# Fitting two helices to an NADH-quinone oxidoreductase

How does a small protein cover a greasy surface that has charges scattered through it? That was the problem posed by this site on NADH-quinone oxidoreductase from Candidatus Rokubacteria bacterium, where aromatic and aliphatic side chains sit among acids, bases and exposed backbone. Nothing was tested at the bench: the structures and all effects on binding were computed.

Target sequence: MTAADARARIQERFGMNAIADGGLAVTLPRERWQEFGRFAREELGCRYFNWLSAVDWKDQGLEVLCRVENLDAALVLTMRTRLAAGETACPTLTALYRGADWMERECYDMFGVVFEGHPDLRRILLSEDWEGYPLRKDYAVDTPFAPYR

Starting minibinder, 67 residues: GFNLPFESEEDEEDMLESIEKMRRLMRKLEKALKENGGNEEQFKKLYKVFAFYLRIHKQIYNALSSQ

Computed backbone of the complex, before any changes:
Amino acid sequence: MTAADARARIQERFGMNAIADGGLAVTLPRERWQEFGRFAREELGCRYFNWLSAVDWKDQGLEVLCRVENLDAALVLTMRTRLAAGETACPTLTALYRGADWMERECYDMFGVVFEGHPDLRRILLSEDWEGYPLRKDYAVDTPFAPYR
Amino acid sequence: GFNLPFESEEDEEDMLESIEKMRRLMRKLEKALKENGGNEEQFKKLYKVFAFYLRIHKQIYNALSSQ
């Protein structure tokens, strides 16, 4: 399956235009995150989980990004979803990709994204009583790193 | 390209602010590792996670600035 074939399938199945960026990238409404993830895994053959990450766009909200790959076809796909301003919930991908377990916990720990349906969503680096999410833009940089306690 | 989350010069500035904040946090973490002698393993894990997020943000910034 070529990137052009995958792009055509995305357009047919979801009505979305995937953009070339060294692979493919697609922006999805949050409500279709799991549906698209399943499609990417099962129909595009993107069974390899590379990473999941987030960006804080200030007043414009948090964004969640996930990169998956069809290794046999050398297809790289980046899924992106923009959460509404003030919204922190994103559906979990853990039922589709075991590798999402750790990275969703890291993303929660650092940005405060709540992955709905994650089997054990809790901080993995900072203590549970740590206040705030260090990689959010509104986090005070002069706050001490007191997780040693 | 059009796959960027925001289509404005303000998005580029916002990304630069995020990158700089992450660098400042990483410098504070590095200083804590050198001076306080606390739980080095936990600080190393945090540093690796910050470095990962910084790398992703730089990749997004480069895509924005090449437009």

Each variant was made from the best design so far, called the baseline, and compared with it. Mutations were carried forward only when predicted binding improved.

## The faces of the two helices

The I60L variant was predicted to bind worse than the starting design. The binder's Ile60, on its second helix, had rested against target Trp57, whereas leucine met target Leu65. Moving the side chain's branch point apparently gave a poorer fit.

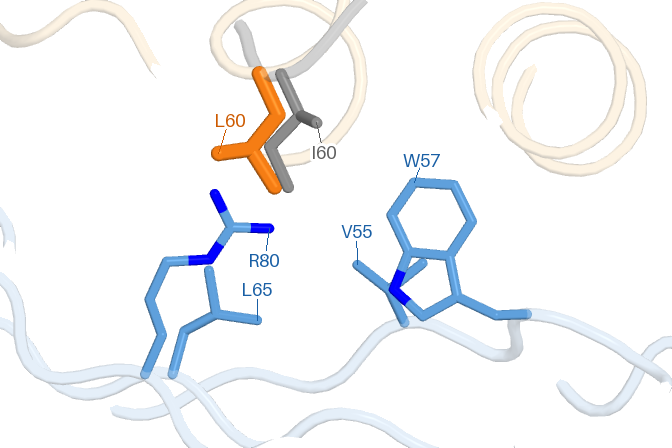
I60L, with the old side chain gray, the new one orange, and target Val55, Trp57, Leu65 and Arg80 blue. Dashes in these pictures mark polar contacts in a single prediction; the text goes by what most predictions agree on, which may be fewer bonds.

Introducing D14L, M22V and L29M on the first helix brought a decline in predicted binding. Leu14 added packing against target Lys137 and Met29 stayed on target Phe145, but the shorter Val22 hardly reached target Leu135. A salt bridge from binder Glu17 to target Lys58 also disappeared. No single mutation could be blamed.

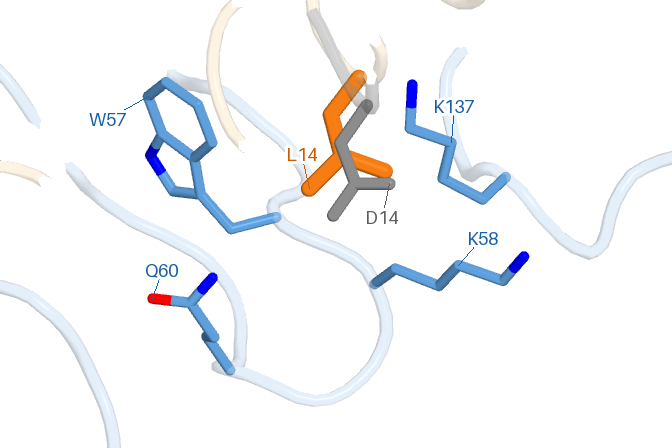
D14L beside target Trp57, Lys58, Gln60 and Lys137.

With N3A, G38K and Y53I, modelled binding remained about the same, so the baseline stood. Ala3 still touched target Ile19, and position 38 had no steady partner either way. Ile53 gave up tyrosine's hydrogen bond to the target's Cys107 backbone but packed among Met110, Phe111 and Leu135, hinting that nonpolar contact could stand in for that bond.

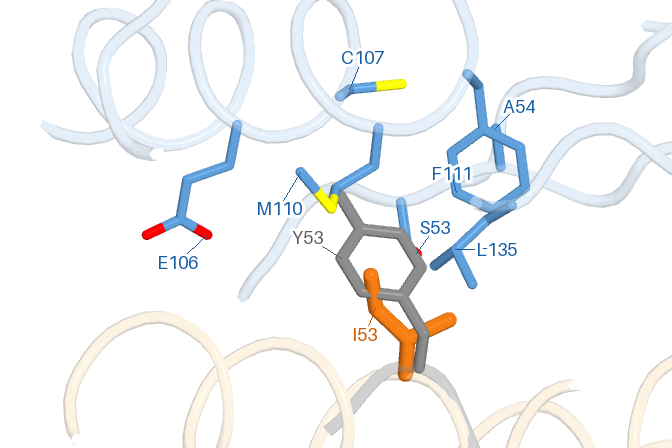
Y53I among target Cys107, Met110, Phe111 and Leu135.

When L46I went into the baseline, predicted binding weakened. Leucine on the second helix had reached target Met110, Leu125 and Leu126, while isoleucine kept only Leu125. Branching closer to the backbone probably left it less able to span the patch.

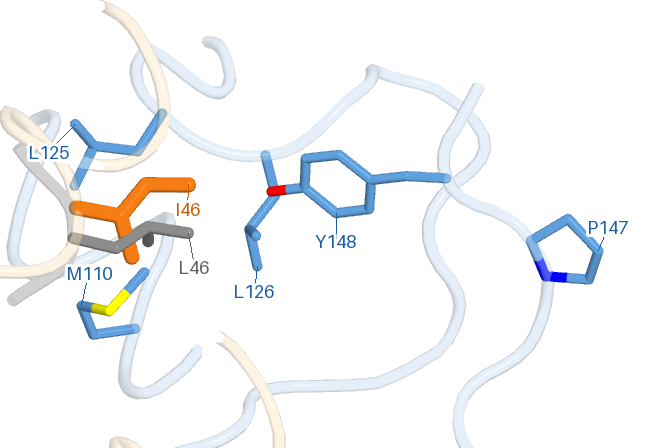
L46I near target Met110, Leu125 and Leu126.

## The N-terminal loop and the middle of the interface

The L4F variant bound worse in the prediction. Leu4, in the binder's opening loop, had only grazed target Arg80, and phenylalanine lay against both Arg80 and Ala25. The added contact did not explain the decline.

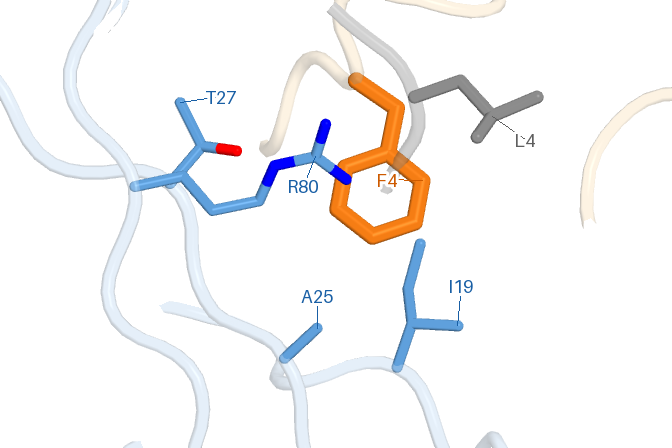
L4F near target Ile19, Ala25 and Arg80.

Introducing F52N, Y53F and H57F improved predicted binding, and all three joined the baseline. Asn52 traded the old ring's packing on target Trp51 and Ser53 for a hydrogen bond to Glu106. Phe53, lacking the hydroxyl, settled among target Glu106, Cys107, Met110, Phe111 and Leu135, while Phe57 covered target Ala54 as well as Val55.

The binder also shifted, bringing its Leu25 onto target Pro134 and its Leu29 onto target Leu126 and Trp130. A better match of polar and nonpolar groups was a plausible cause, though the credit belonged to the set.

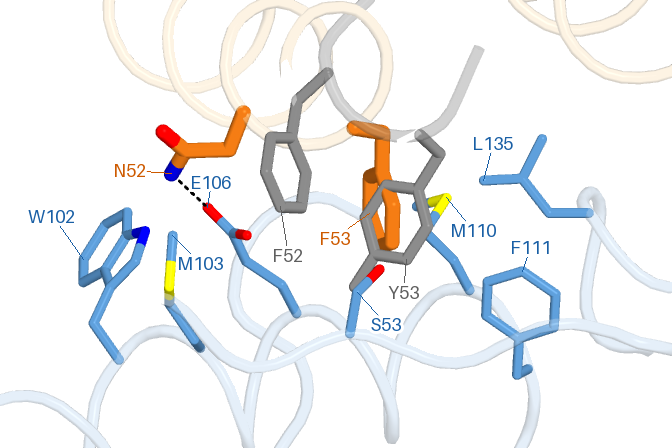
Y53F and F52N with target Met103, Glu106, Met110, Phe111 and Leu135.

With M15L, computed binding improved, and the mutation was kept. Methionine on the first helix had touched only target Trp57 in this baseline, whereas leucine also met Val55, suggesting that a branched side chain fitted that strand more snugly. Elsewhere, binder Gln59 gained a hydrogen bond to target Arg67.

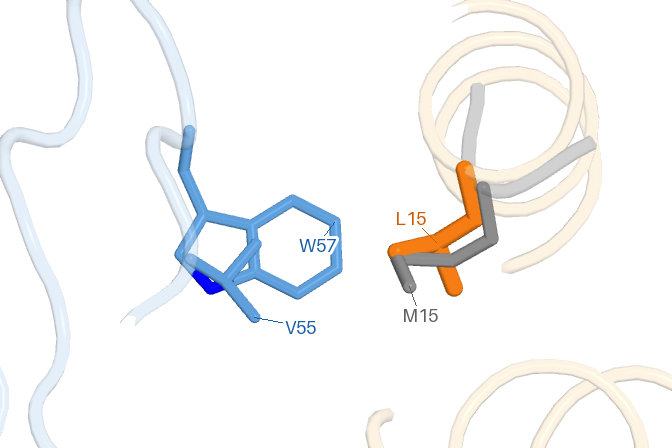
M15L against target Val55 and Trp57.

## Around the target's charged side chains

When Q59E was introduced, predicted binding was essentially unchanged, and glutamine stayed. Both residues hydrogen-bonded from the second helix to target Trp51, and glutamate turned the hydrogen bond with target Arg67 into a salt bridge. The cost of taking water away from a charge may have cancelled the attraction.

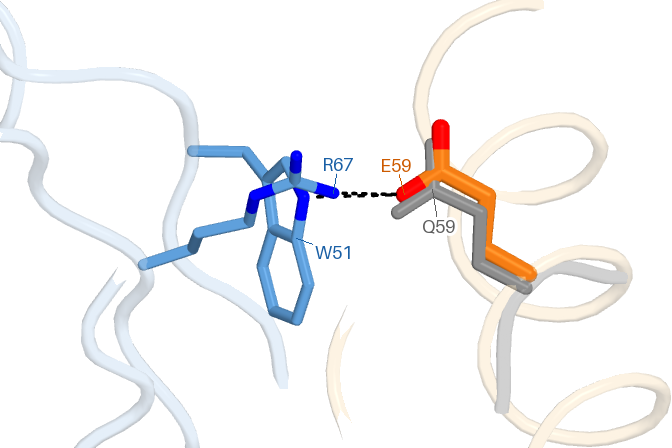
Q59E with target Trp51 and Arg67.

The variant carrying P5R, D11E and N52R was predicted to bind far worse. Glu11 formed a salt bridge with target Arg82, and Arg52 formed one with target Glu106 while moving from Met103 to Trp102. However, Arg5 found no lasting partner, and binder Ser18 lost its hydrogen bond to target Lys137. Removing proline might also have loosened the loop.

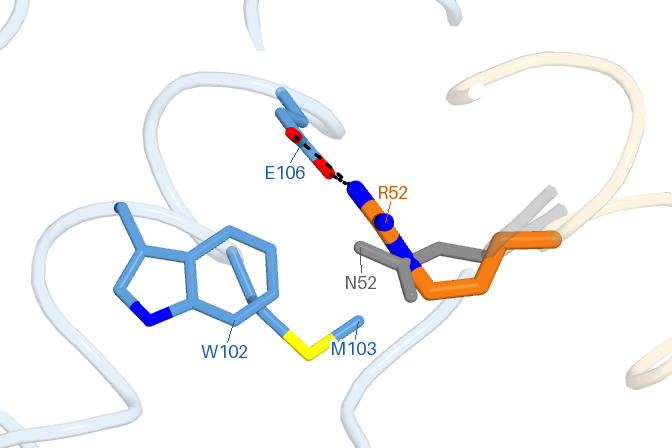
N52R beside target Trp102, Met103 and Glu106.

Introducing F53T, K58E and I60L produced a steep fall in modelled binding. Of the target residues around the old ring, little Thr53 retained only Leu135, and the binder shifted. Position 58 stayed clear of the target and position 60 merely brushed it, so an underfilled pocket seemed the likeliest cause, although I60L had already scored poorly alone.

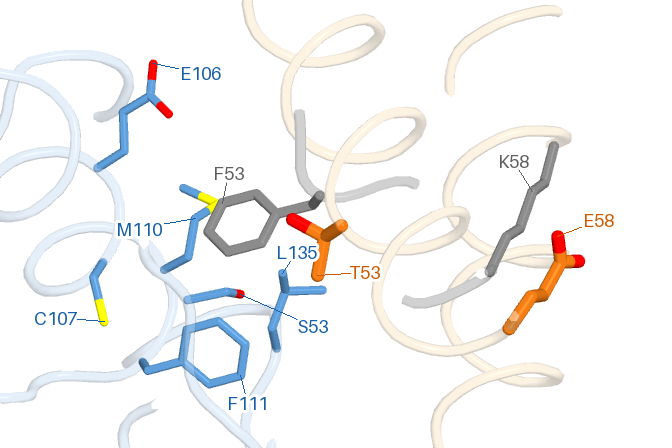
F53T and K58E, with target Cys107, Met110, Phe111 and Leu135.

## Along the target's strands

With F6L, predicted binding deteriorated sharply. Both side chains touched target Gln60 from the binder's loop, so the local contacts offered no explanation. Farther away, binder Leu25 lost target Leu135 and binder Leu29 lost target Leu126 and Trp130, suggesting an effect on how the first helix sat.

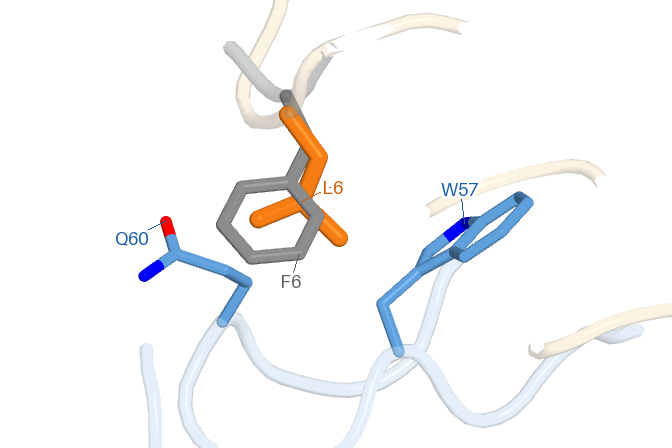
F6L near target Trp57 and Gln60.

When F2I, D14L and F57Y were introduced, computed binding improved, making a new baseline. Ile2 let go of target Arg80. Leu14 kept the backbone hydrogen bond to target Lys137 and added packing on Trp57, Lys58 and Lys137, as the carbon stems of lysines can allow. Tyr57 preserved the ring's contacts and gained a hydrogen bond to the target's Ala54 backbone. Either addition could have helped.

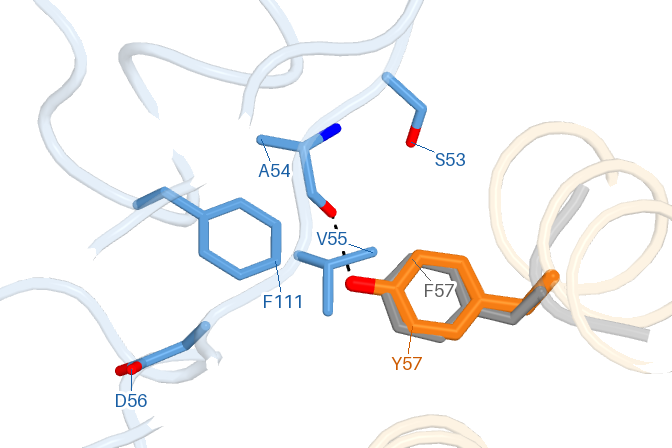
F57Y alongside target Ser53, Ala54, Val55 and Asp56.

Adding L4F, A32L and N36D led to a decline in predicted binding. Phe4 reached target Ile19 and Asp21, but on the first helix Leu32 only skimmed target Phe145 and Asp36 made no stable contact. Binder Leu25 meanwhile lost target Pro134 and Leu135, which may have outweighed the gains.

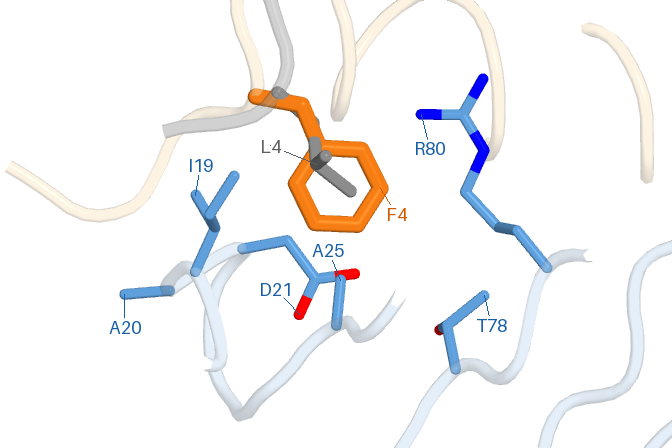
L4F near target Ile19, Asp21, Ala25 and Arg80.

## Against the target's helical patch

The F53Y variant was predicted to bind worse. Restoring the hydroxyl gave a hydrogen bond to the target's Glu106 backbone but cost the packing on Cys107, and binder Lys48 and Val49 lost contacts too. This lone mutation isolated a preference for phenylalanine, perhaps because making room for the hydroxyl disturbed neighboring packing.

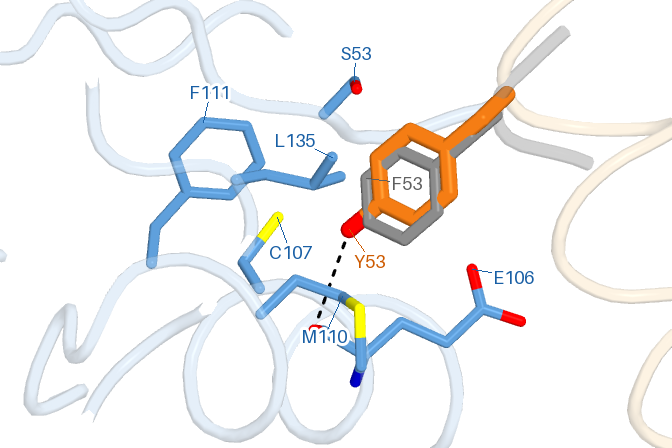
F53Y among target Glu106, Cys107, Met110, Phe111 and Leu135.

With K48F, modelled binding held about level, and lysine was retained. Either side chain lay against target Trp102 from the second helix, so the ring seemingly offered nothing beyond what lysine's long chain already supplied.

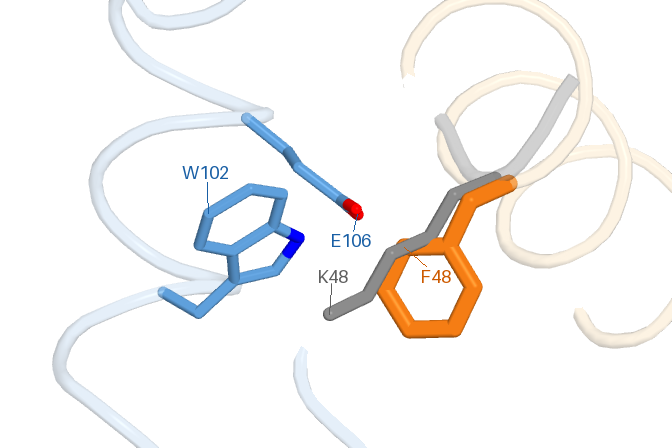
K48F beside target Trp102 and Glu106.

When L25P, N52R and F53Y went in together, predicted binding weakened greatly. Pro25 kept target Pro134 but lost Leu135 and Val141, and proline tends to disrupt a helix. Arg52 again paired with target Glu106 while leaving Met103, and Tyr53 lost target Glu106, Cys107 and Met110. The damage was probably spread over both helices.

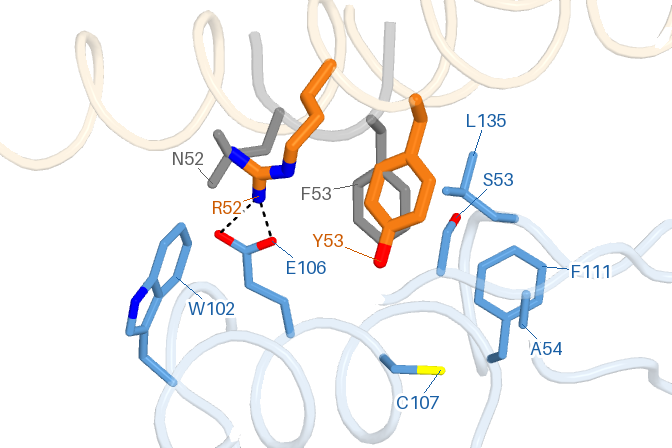
F53Y and N52R with target Trp102, Glu106, Phe111 and Leu135.

The variant with I2W, F53N and S66W bound far worse in the model. Trp2 found target Ala25, Thr78 and Arg80, while Trp66 forfeited serine's hydrogen bond to target Asp21. Asn53 hydrogen-bonded to target Ser53 but kept only Leu135 from the ring's packing, and the binder moved. As with threonine, a small polar residue looked ill suited to this pocket.

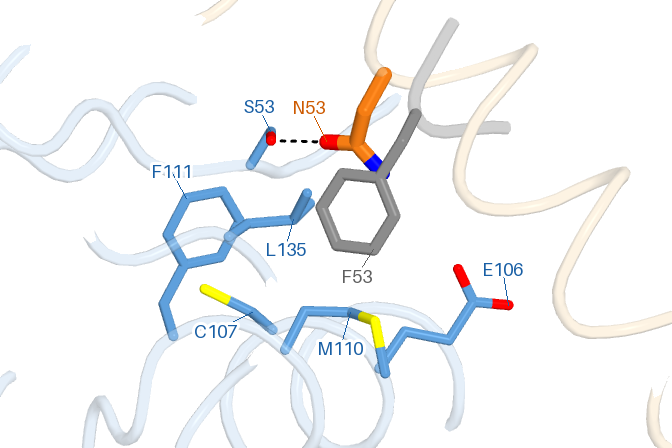
F53N among target Ser53, Met110, Phe111 and Leu135.

Introducing L4F, N52R and S66N gave no real shift in predicted binding, and none was kept. Phe4 spread over target Ile19, Asp21, Ala25 and Arg80, while Asn66 lost the bond to target Asp21. This time Arg52 bridged to target Glu106 without leaving Met103, so arginine appeared tolerable in some company.

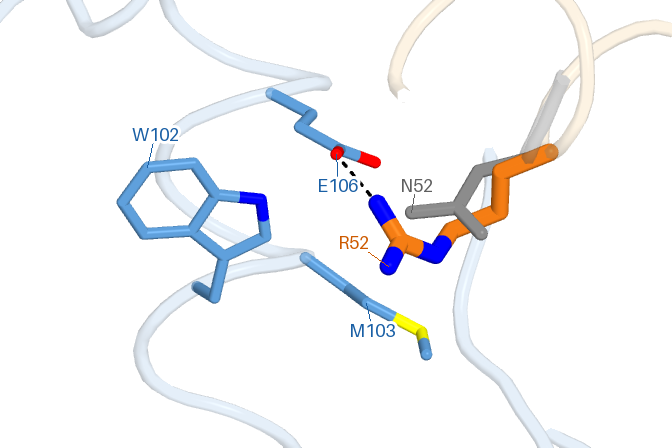
N52R with target Trp102, Met103 and Glu106.

With V49A, computed binding deteriorated. Valine on the second helix had spanned target Glu106 and Leu125, and alanine reached only Leu125. Binder Phe50 gained contacts, but binder Leu25 and Leu29 lost some, suggesting that valine's bulk helped seat both helices.

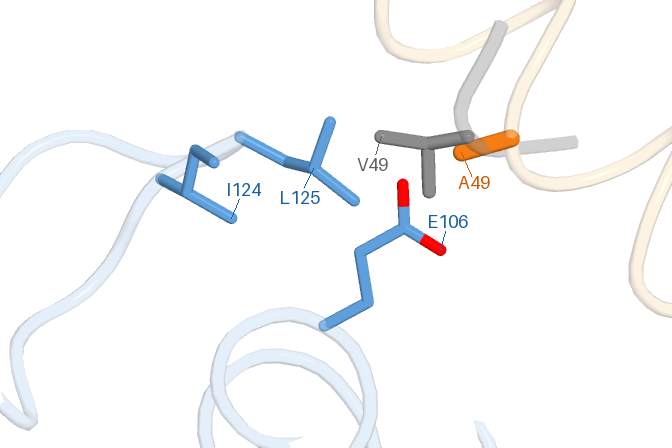
V49A near target Glu106, Ile124 and Leu125.

## The whole interface

The best design carried F2I, D14L, M15L, F52N, Y53F and H57Y, the last by way of phenylalanine. It was predicted to bind far better than the start, with a confidently modelled interface.

Final sequence: GINLPFESEEDEELLLESIEKMRRLMRKLEKALKENGGNEEQFKKLYKVFANFLRIYKQIYNALSSQ

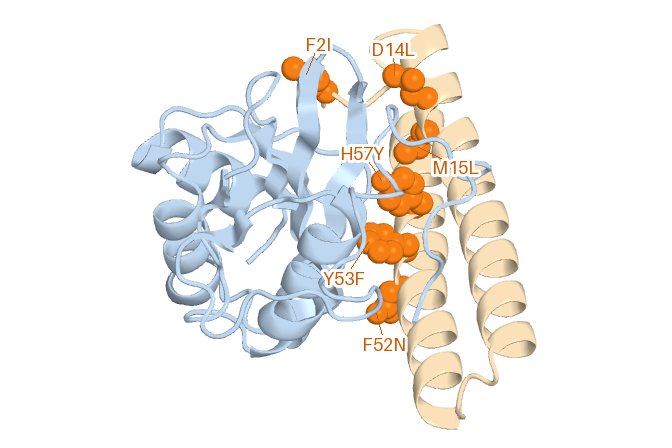
The final complex, with the target pale blue, the binder pale orange and side chains that differ from the start as orange spheres.

On the binder's second helix, the predictions favored a bulky nonpolar residue at position 53, facing target Met110, Phe111 and Leu135. Phenylalanine beat tyrosine directly, and combinations containing threonine or asparagine there fared very badly. Shape mattered nearby as well: leucine was preferred to isoleucine at 46, the reverse held at 60, and valine beat alanine at 49. Binder Asn52 and Tyr57 supplied hydrogen bonds to target Glu106 and the Ala54 backbone, though neither was tested alone.

On the first helix, the predictions favored leucine at 15 against target Val55 and Trp57, with binder Leu14 beside it as part of a successful combination. Binder Leu25 and Leu29 covered the target's loops around Leu126 and Leu135, and many losing variants eroded that packing. In the opening loop, Phe6 was strongly preferred to leucine.

The predictions argued against shrinking these anchors or putting proline among them. They also gave little reason to chase extra contacts: no variant whose new side chains added a salt bridge, or an aromatic ring in the opening loop, improved on its baseline.